What a small helical binder needs on a ferritin surface

The target is ferritin from Gammaproteobacteria, possibly one domain of it: MLKTDMIDKLNEQMNLELYSSLLYQQMSAWCSYHSFEGAAAFLRRHAQEEMTHMQRLFDYLTDTGSLPRINAIASPFAEYASLDELFRQTYEHEQLINAKK

The starting binder is a minibinder of 88 residues: DEIMTEEEAEFILKALEFIIEFAISATDKPENDSPESKKIKKEFIDKINKLLEEFIEVIKKNRKKKEILELAKEIMKEIIKFVRKFGQ

This is the structural model for those sequences.
């Protein structure tokens, strides 16, 4: 049995990974729509990696007797002025993720 | 002057490395395999490696926040310039 504080921290991390997966998937869609195929492929792959990380935390929580809780998820931002702006937003998101760990 | 913690500086380094990998992958397509495109890519990689070496040196030496943030800004500027060259 995990302590409540640890359960909360792992659940928060799981939700962060889930949100990041959805964000990168949405960015991938924007890239595909504008014919940035290399960027789309990278972001799709990374979205899957984030989903895998989320799934591992989800499974760990269930295997240790906790109920994972998926939080309300804000819609990922879907509109970018340019590929430049998408890269800047990705950098900002990665910094945010690292600060929350 | 403020000193950035080693952990905080590592967060920035990891984010920059991710964006560099993204930029390289995003521009890695058949129409960018010309000798001229390969030269531009090599010049980018060489410049980025030099800036990353400076970044890591600052982390080891003094971790002055202003120096780290300026190097991060310079690295992002070079990444954006590179992506813009191949993003049309």

Where do these two chains meet? On the target, the site is mostly helical. Phe42, Leu43, Leu83, Phe87 and Tyr91 offer oily and aromatic surface, while Arg45, Asp84, Arg88 and Glu94 bring charge and Gln95 and Asn98 bring polarity. The binder covers it with helix 1, roughly Phe11 to Ala26, and helix 3, roughly Met76 to Arg84. Every structure here, and every verdict on binding, is a model's plausible guess; nothing has been measured. In each round, changes are made to the running best, and they are kept only if the prediction improves.

Do K29V, in a loop, and V83L, on helix 3, favour binding or disfavour it?
Result: Together they are predicted to favour it, plainly, and both are carried forward. Lys29 has no steady contact with the target, and Val29 only grazes the target's Gly38. Binder Val83 rests on the target's Leu83 and Phe87; Leu83 in its place keeps Phe87 alone. The contacts don't explain the gain, and the pair can't be separated.

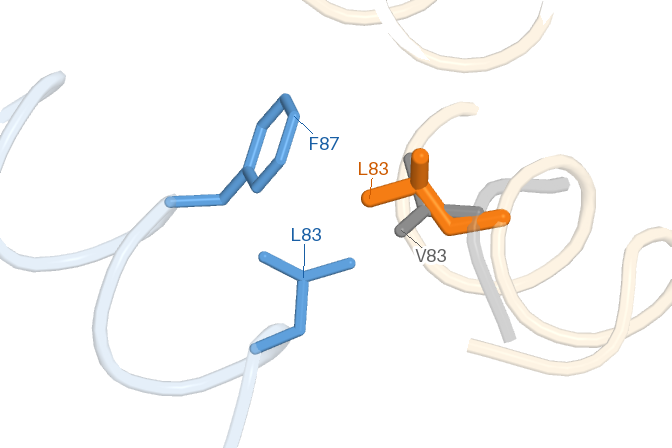
V83L on the binder beside target residues Leu83 and Phe87, with the old side chain in gray, the new one in orange and the target in blue. Only one of the repeated predictions is pictured each time, with dashes for its possible hydrogen bonds; the text counts only contacts that most of the models share.

What's the verdict on A72L with R84W, both on helix 3?
Result: Unfavourable, with much weaker binding predicted, so the running best stays. Leu72 gains a firm contact with the target's Tyr91, which Ala72 only grazes, but binder Met76 loses its own contact there. Arg84 forms a salt bridge with the target's Asp84, despite sitting near the like-charged Arg88. Trp84 finds no steady partner. Losing that charge pairing may well be costly, since tryptophan carries no charge to replace it.

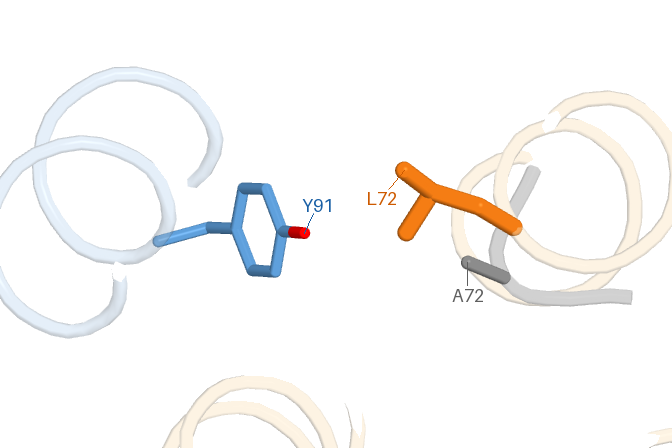
A72L on the binder, drawn with the target's Tyr91.

What do F11E and I19T, both on helix 1, do to the binder's affinity for the target?
Result: Nothing meaningful, by prediction; the running best is unchanged. Glu11 keeps what Phe11 has: a hydrogen bond from the binder's backbone to the target's Asn98, and contact with Asn98 and Ala99. Thr19 holds Phe87 and Tyr91 more loosely than Ile19 does, and loses Thr90. It seems the backbone bond at 11 doesn't depend on an aromatic side chain.

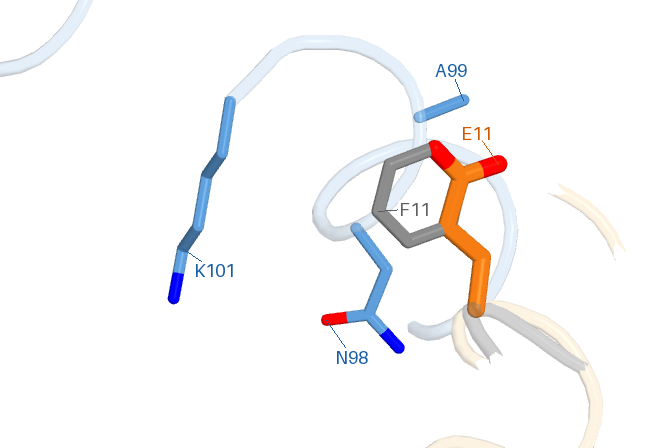
F11E on the binder, near target residues Asn98, Ala99 and Lys101.

Do I19R, on helix 1, and L83E, on helix 3, favour binding or disfavour it?
Result: They are predicted to disfavour it, strongly, and the running best stays. Ile19 sits against the target's Phe87, Thr90 and Tyr91, and binder Leu83 against Phe87. With both changes the model settles on no reliable arrangement, so there are no new contacts to read. A likely reason is that charged side chains are poor company for this largely oily, aromatic patch.

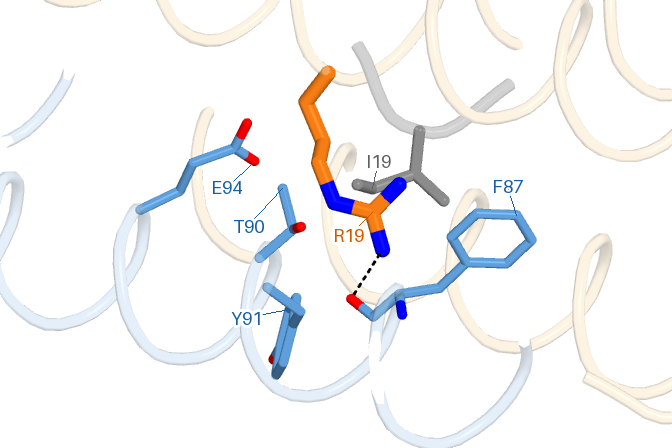
I19R on the binder, shown with target residues Phe87, Thr90, Tyr91 and Glu94.

What's the verdict on I79Y with R84Y, both on helix 3?
Result: Unfavourable; the modelled binding is far weaker, and neither change is kept. Ile79 only grazes the target's Phe87 in the running best, while Arg84 pairs with Asp84. The variant has no dependable modelled pose. Tyrosine, like the tryptophan tried at 84 before it, can't supply arginine's positive charge, which may be part of the trouble. The two changes remain tangled.

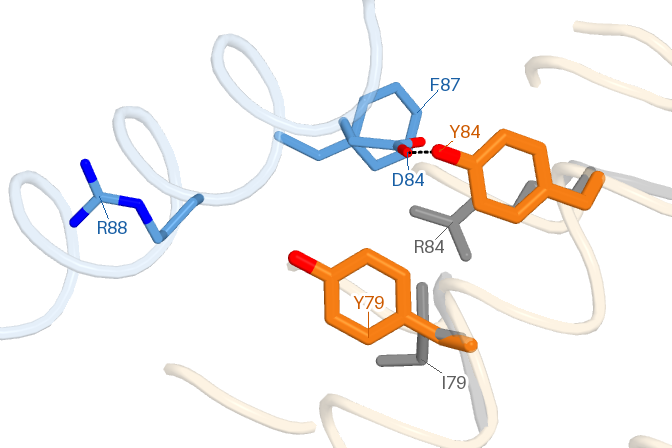
I79Y and R84Y on the binder, with target residues Asp84, Phe87 and Arg88.

What do E7D and E21Y, on helix 1, and A72G, on helix 3, do to affinity?
Result: Nothing meaningful is predicted; affinity holds steady and the running best stands. Position 7 has no steady contact before or after. Tyr21 rests on the target's Phe42, just as Glu21 does, and Gly72 grazes Tyr91 as Ala72 does. Elsewhere, binder Ala23 loses Phe87 and Ser25 loses its hydrogen bond to Arg45, apparently without a net penalty.

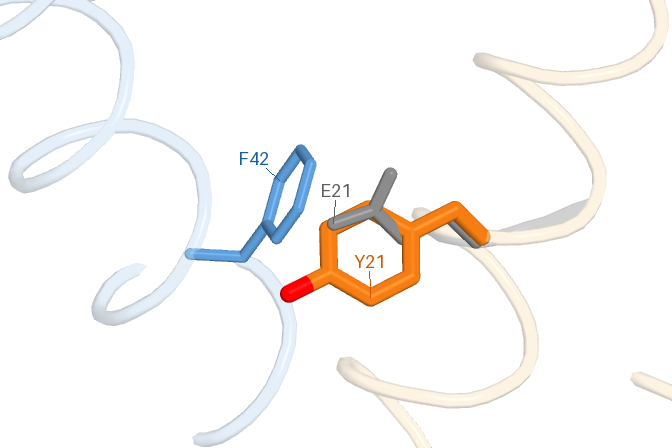
E21Y on the binder, beside the target's Phe42.

Do I80L and L83V, neighbours on helix 3, favour binding or disfavour it?
Result: Neither, it seems from the prediction, and the running best is kept. Leu80 holds the target's Asp84, as Ile80 does, and adds Phe87 and Arg88. Val83 regains the target's Leu83 alongside Phe87. More contact brings no predicted gain, perhaps because one oily side chain is simply replacing another of similar character.

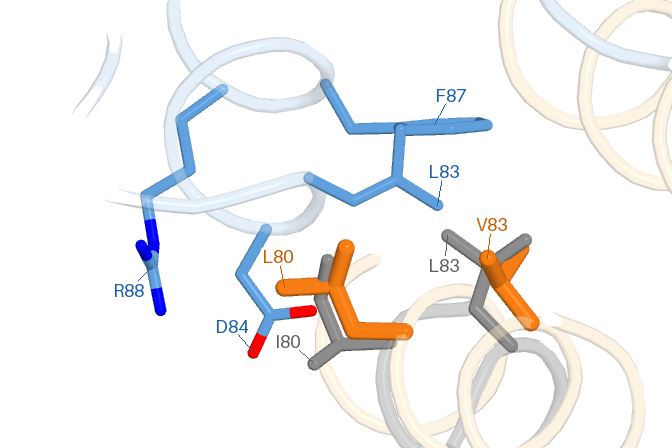
I80L and L83V on the binder, among target residues Leu83, Asp84, Phe87 and Arg88.

What's the verdict on F11K and L16I, on helix 1, with Q88R in the loop at the binder's end?
Result: Unfavourable, with weaker binding expected, so the running best stays. Lys11 keeps the backbone bond to the target's Asn98 and adds a side-chain bond to that residue's backbone, but loses Ala99. Ile16 still rests on Tyr91. Arg88 on the binder settles on Phe36, where Gln88 only grazes Phe36 and Leu83. These contacts don't say which change does the harm.

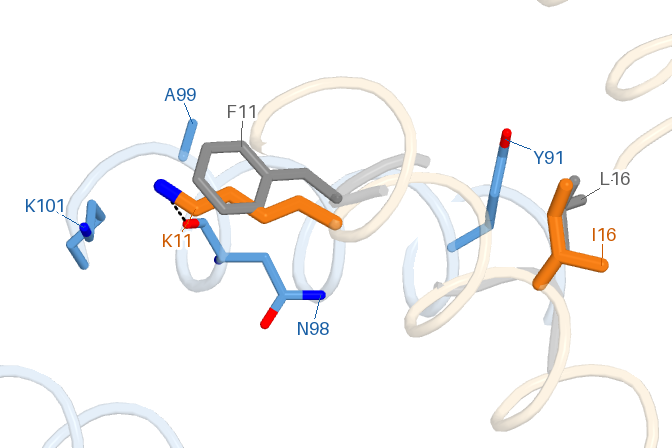
F11K and L16I on the binder, with target residues Tyr91, Asn98, Ala99 and Lys101.

What do K14E and A23K, both on helix 1, do to affinity?
Result: They are predicted to lower it, by a large margin, and the running best is unchanged. Lys14 only grazes the target's Asn98, while Ala23 sits against Phe87. The variant gives no pose worth trusting. One plausible reason is that a long, charged lysine is ill suited to a place where a small alanine meets an aromatic ring, though K14E may contribute.

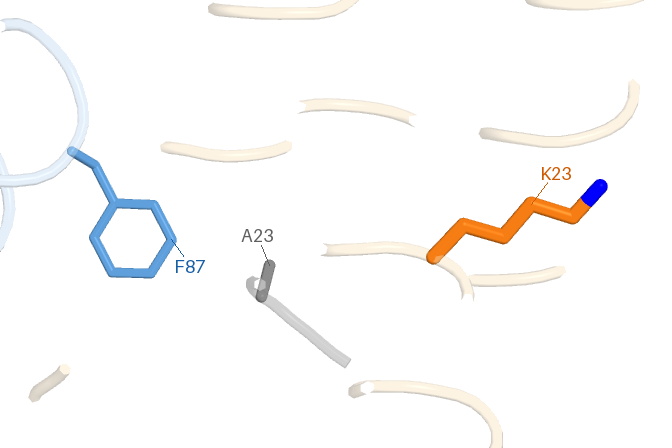
A23K on the binder near the target's Phe87, with the variant laid onto the earlier design's pose.

Do F11I, A15Y and A23W, all on helix 1, favour binding or disfavour it?
Result: They are predicted to disfavour it, heavily, and the running best holds. Ala15 rests against the target's Tyr91, Glu94 and Gln95, and Ala23 against Phe87. Once again the model offers no confident arrangement. Bulk is the natural suspect, since two small alanines become large aromatics at once, but the round can't say which change matters most.

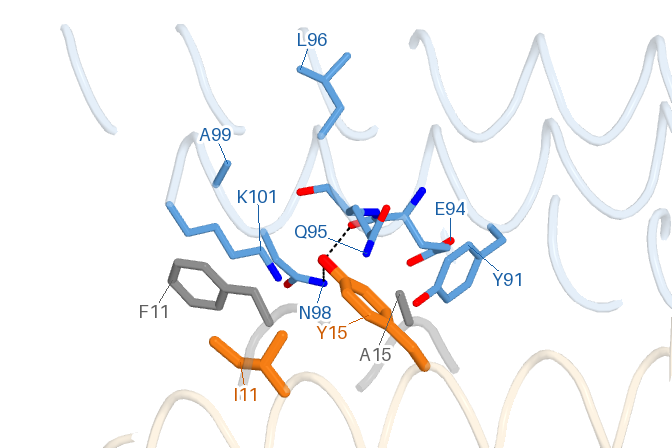
F11I and A15Y on the binder, with target residues Tyr91, Glu94, Gln95, Leu96, Asn98, Ala99 and Lys101.

What's the verdict on E7L, A15N and E21Q, all on helix 1?
Result: Unfavourable; binding is predicted to weaken, and the running best stays. Asn15 gains hydrogen bonds to the target's Gln95 and Asn98 and keeps Tyr91 and Glu94. Gln21 holds Phe42 only loosely, and Leu7 touches nothing steadily. Meanwhile, Phe11 loses its backbone bond to Asn98 and its contact with Ala99, and binder Phe18 loses Thr90. The new polar bonds probably don't repay those losses.

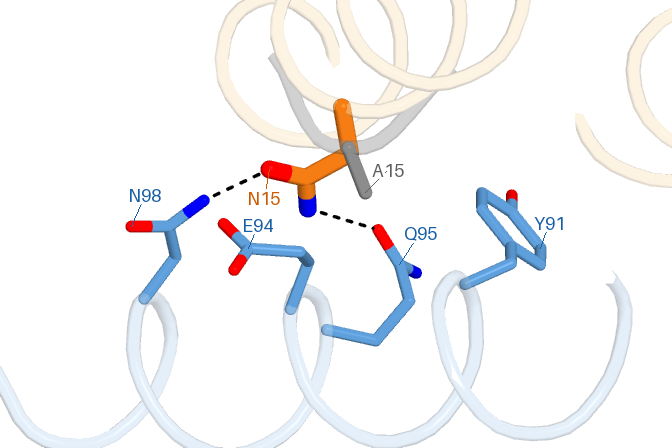
A15N on the binder, facing target residues Tyr91, Glu94, Gln95 and Asn98.

What do T5S, in a loop, and F22M and S25A, on helix 1, do to affinity?
Result: They are predicted to lower it, by a lot, so none is kept. Position 5 has no steady contact either way. Phe22 reaches Ala39, Phe42, Leu43, Leu86, Phe87 and Thr90 on the target; Met22 gives up Ala39 and Leu86. Ala25 keeps Phe42 but can't make serine's hydrogen bond to Arg45. Methionine, lacking an aromatic ring, may suit this oily patch less well.

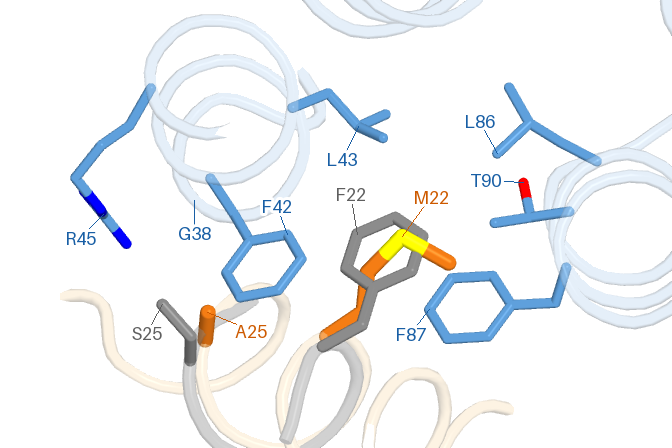
F22M and S25A on the binder, with target residues Gly38, Phe42, Leu43, Arg45, Leu86, Phe87 and Thr90.

Do S25V, on helix 1, and L83I, on helix 3, favour binding or disfavour it?
Result: Neither, as far as the prediction shows, and the running best stands. Val25 keeps the target's Phe42 and loses the hydrogen bond to Arg45. Ile83 on the binder rests on both Leu83 and Phe87. So that bond looks dispensable, at least in this pairing, which shifts suspicion for the previous round towards F22M without proving it.

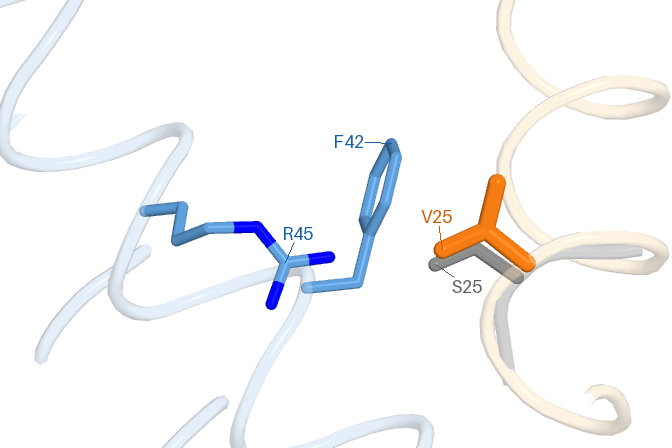
S25V on the binder, beside target residues Phe42 and Arg45.

What's the verdict on F11A and I19V, on helix 1, with S34T in a loop?
Result: Favourable: binding is predicted to improve plainly, and all three changes are carried forward. Ala11 keeps the backbone bond to the target's Asn98 and the contact with Asn98 and Ala99. Val19 keeps Phe87, Thr90 and Tyr91. Position 34 has no steady contact, and Ala23 loses Phe87. The contacts don't account for the gain; they show only that smaller side chains can hold the same partners.

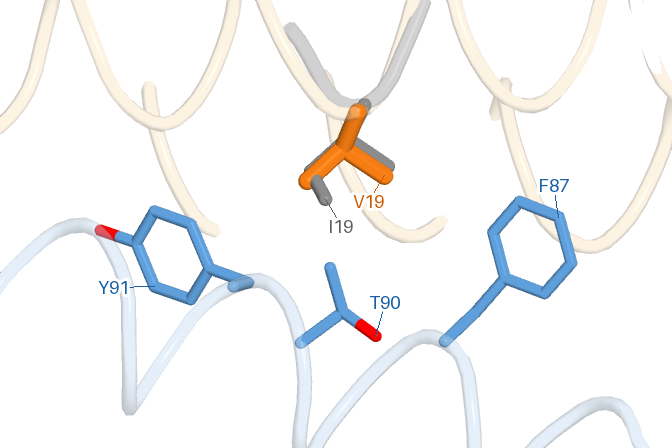
I19V on the binder, against target residues Phe87, Thr90 and Tyr91.

What do A72G, on helix 3, and G87L, in the loop at the binder's end, do to affinity?
Result: Nothing meaningful, by prediction, and the running best stays. Gly72 grazes the target's Tyr91 just as Ala72 does. Leu87 gains contact with Phe36 and Leu83, where Gly87 has none. Extra oily contact at this edge seems to add little.

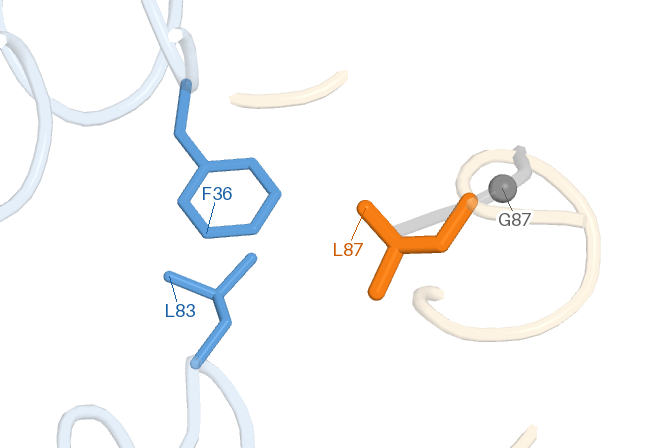
G87L on the binder, with target residues Phe36 and Leu83.

Does G87L favour binding or disfavour it when it comes with T5S, in the other loop?
Result: Neither, it seems; predicted binding is about the same, and the running best is kept. Leu87 again meets the target's Phe36 and Leu83, and Ser5, like Thr5, touches nothing steadily. With a different partner, G87L still shows no predicted benefit.

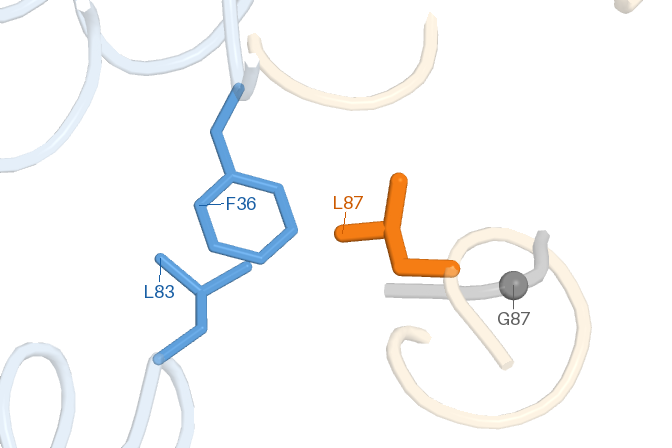
G87L on the binder, in the round with T5S, beside target residues Phe36 and Leu83.

The rounds end here, and the overall best is the starting design with K29V, V83L, F11A, I19V and S34T. It is predicted to bind far better than the start: DEIMTEEEAEAILKALEFVIEFAISATDVPENDTPESKKIKKEFIDKINKLLEEFIEVIKKNRKKKEILELAKEIMKEIIKFLRKFGQ

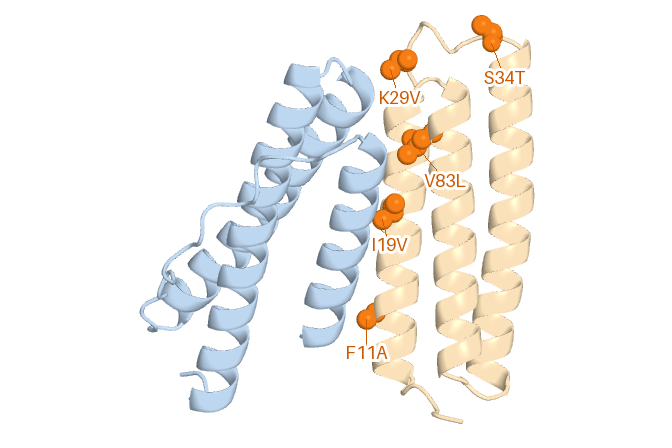
The whole final complex, with the target in pale blue, the binder in pale orange and the side chains that differ from the start as orange spheres.

So what does this target want from a binder? The predictions favour a helix 1 that lays oily side chains along Phe42, Phe87 and Tyr91. Phe22 is the broadest of these contacts and looks worth keeping aromatic, though its one replacement came with other changes. Position 19 suits a modest oily residue: valine belongs to the best design, threonine is tolerated, and arginine appears in a round that fails badly.

Small residues look right at 15 and 23. Every larger side chain tried there sits in a losing round, though never alone. At 11, the backbone bond to the target's Asn98 seems to matter more than the side chain: alanine sits in the best design and glutamate is tolerated, while lysine and isoleucine appear only in losing combinations.

On helix 3, the predictions favour keeping Arg84 paired with the target's Asp84; both aromatic replacements come in rounds that fail badly. Position 83 accepts leucine, valine or isoleucine, but glutamate is best avoided. Serine's bond to Arg45 from position 25 seems optional, and so does added oily contact from position 87. The broader lesson is to match size and charge to the place, and not to assume that one more contact will raise the predicted affinity.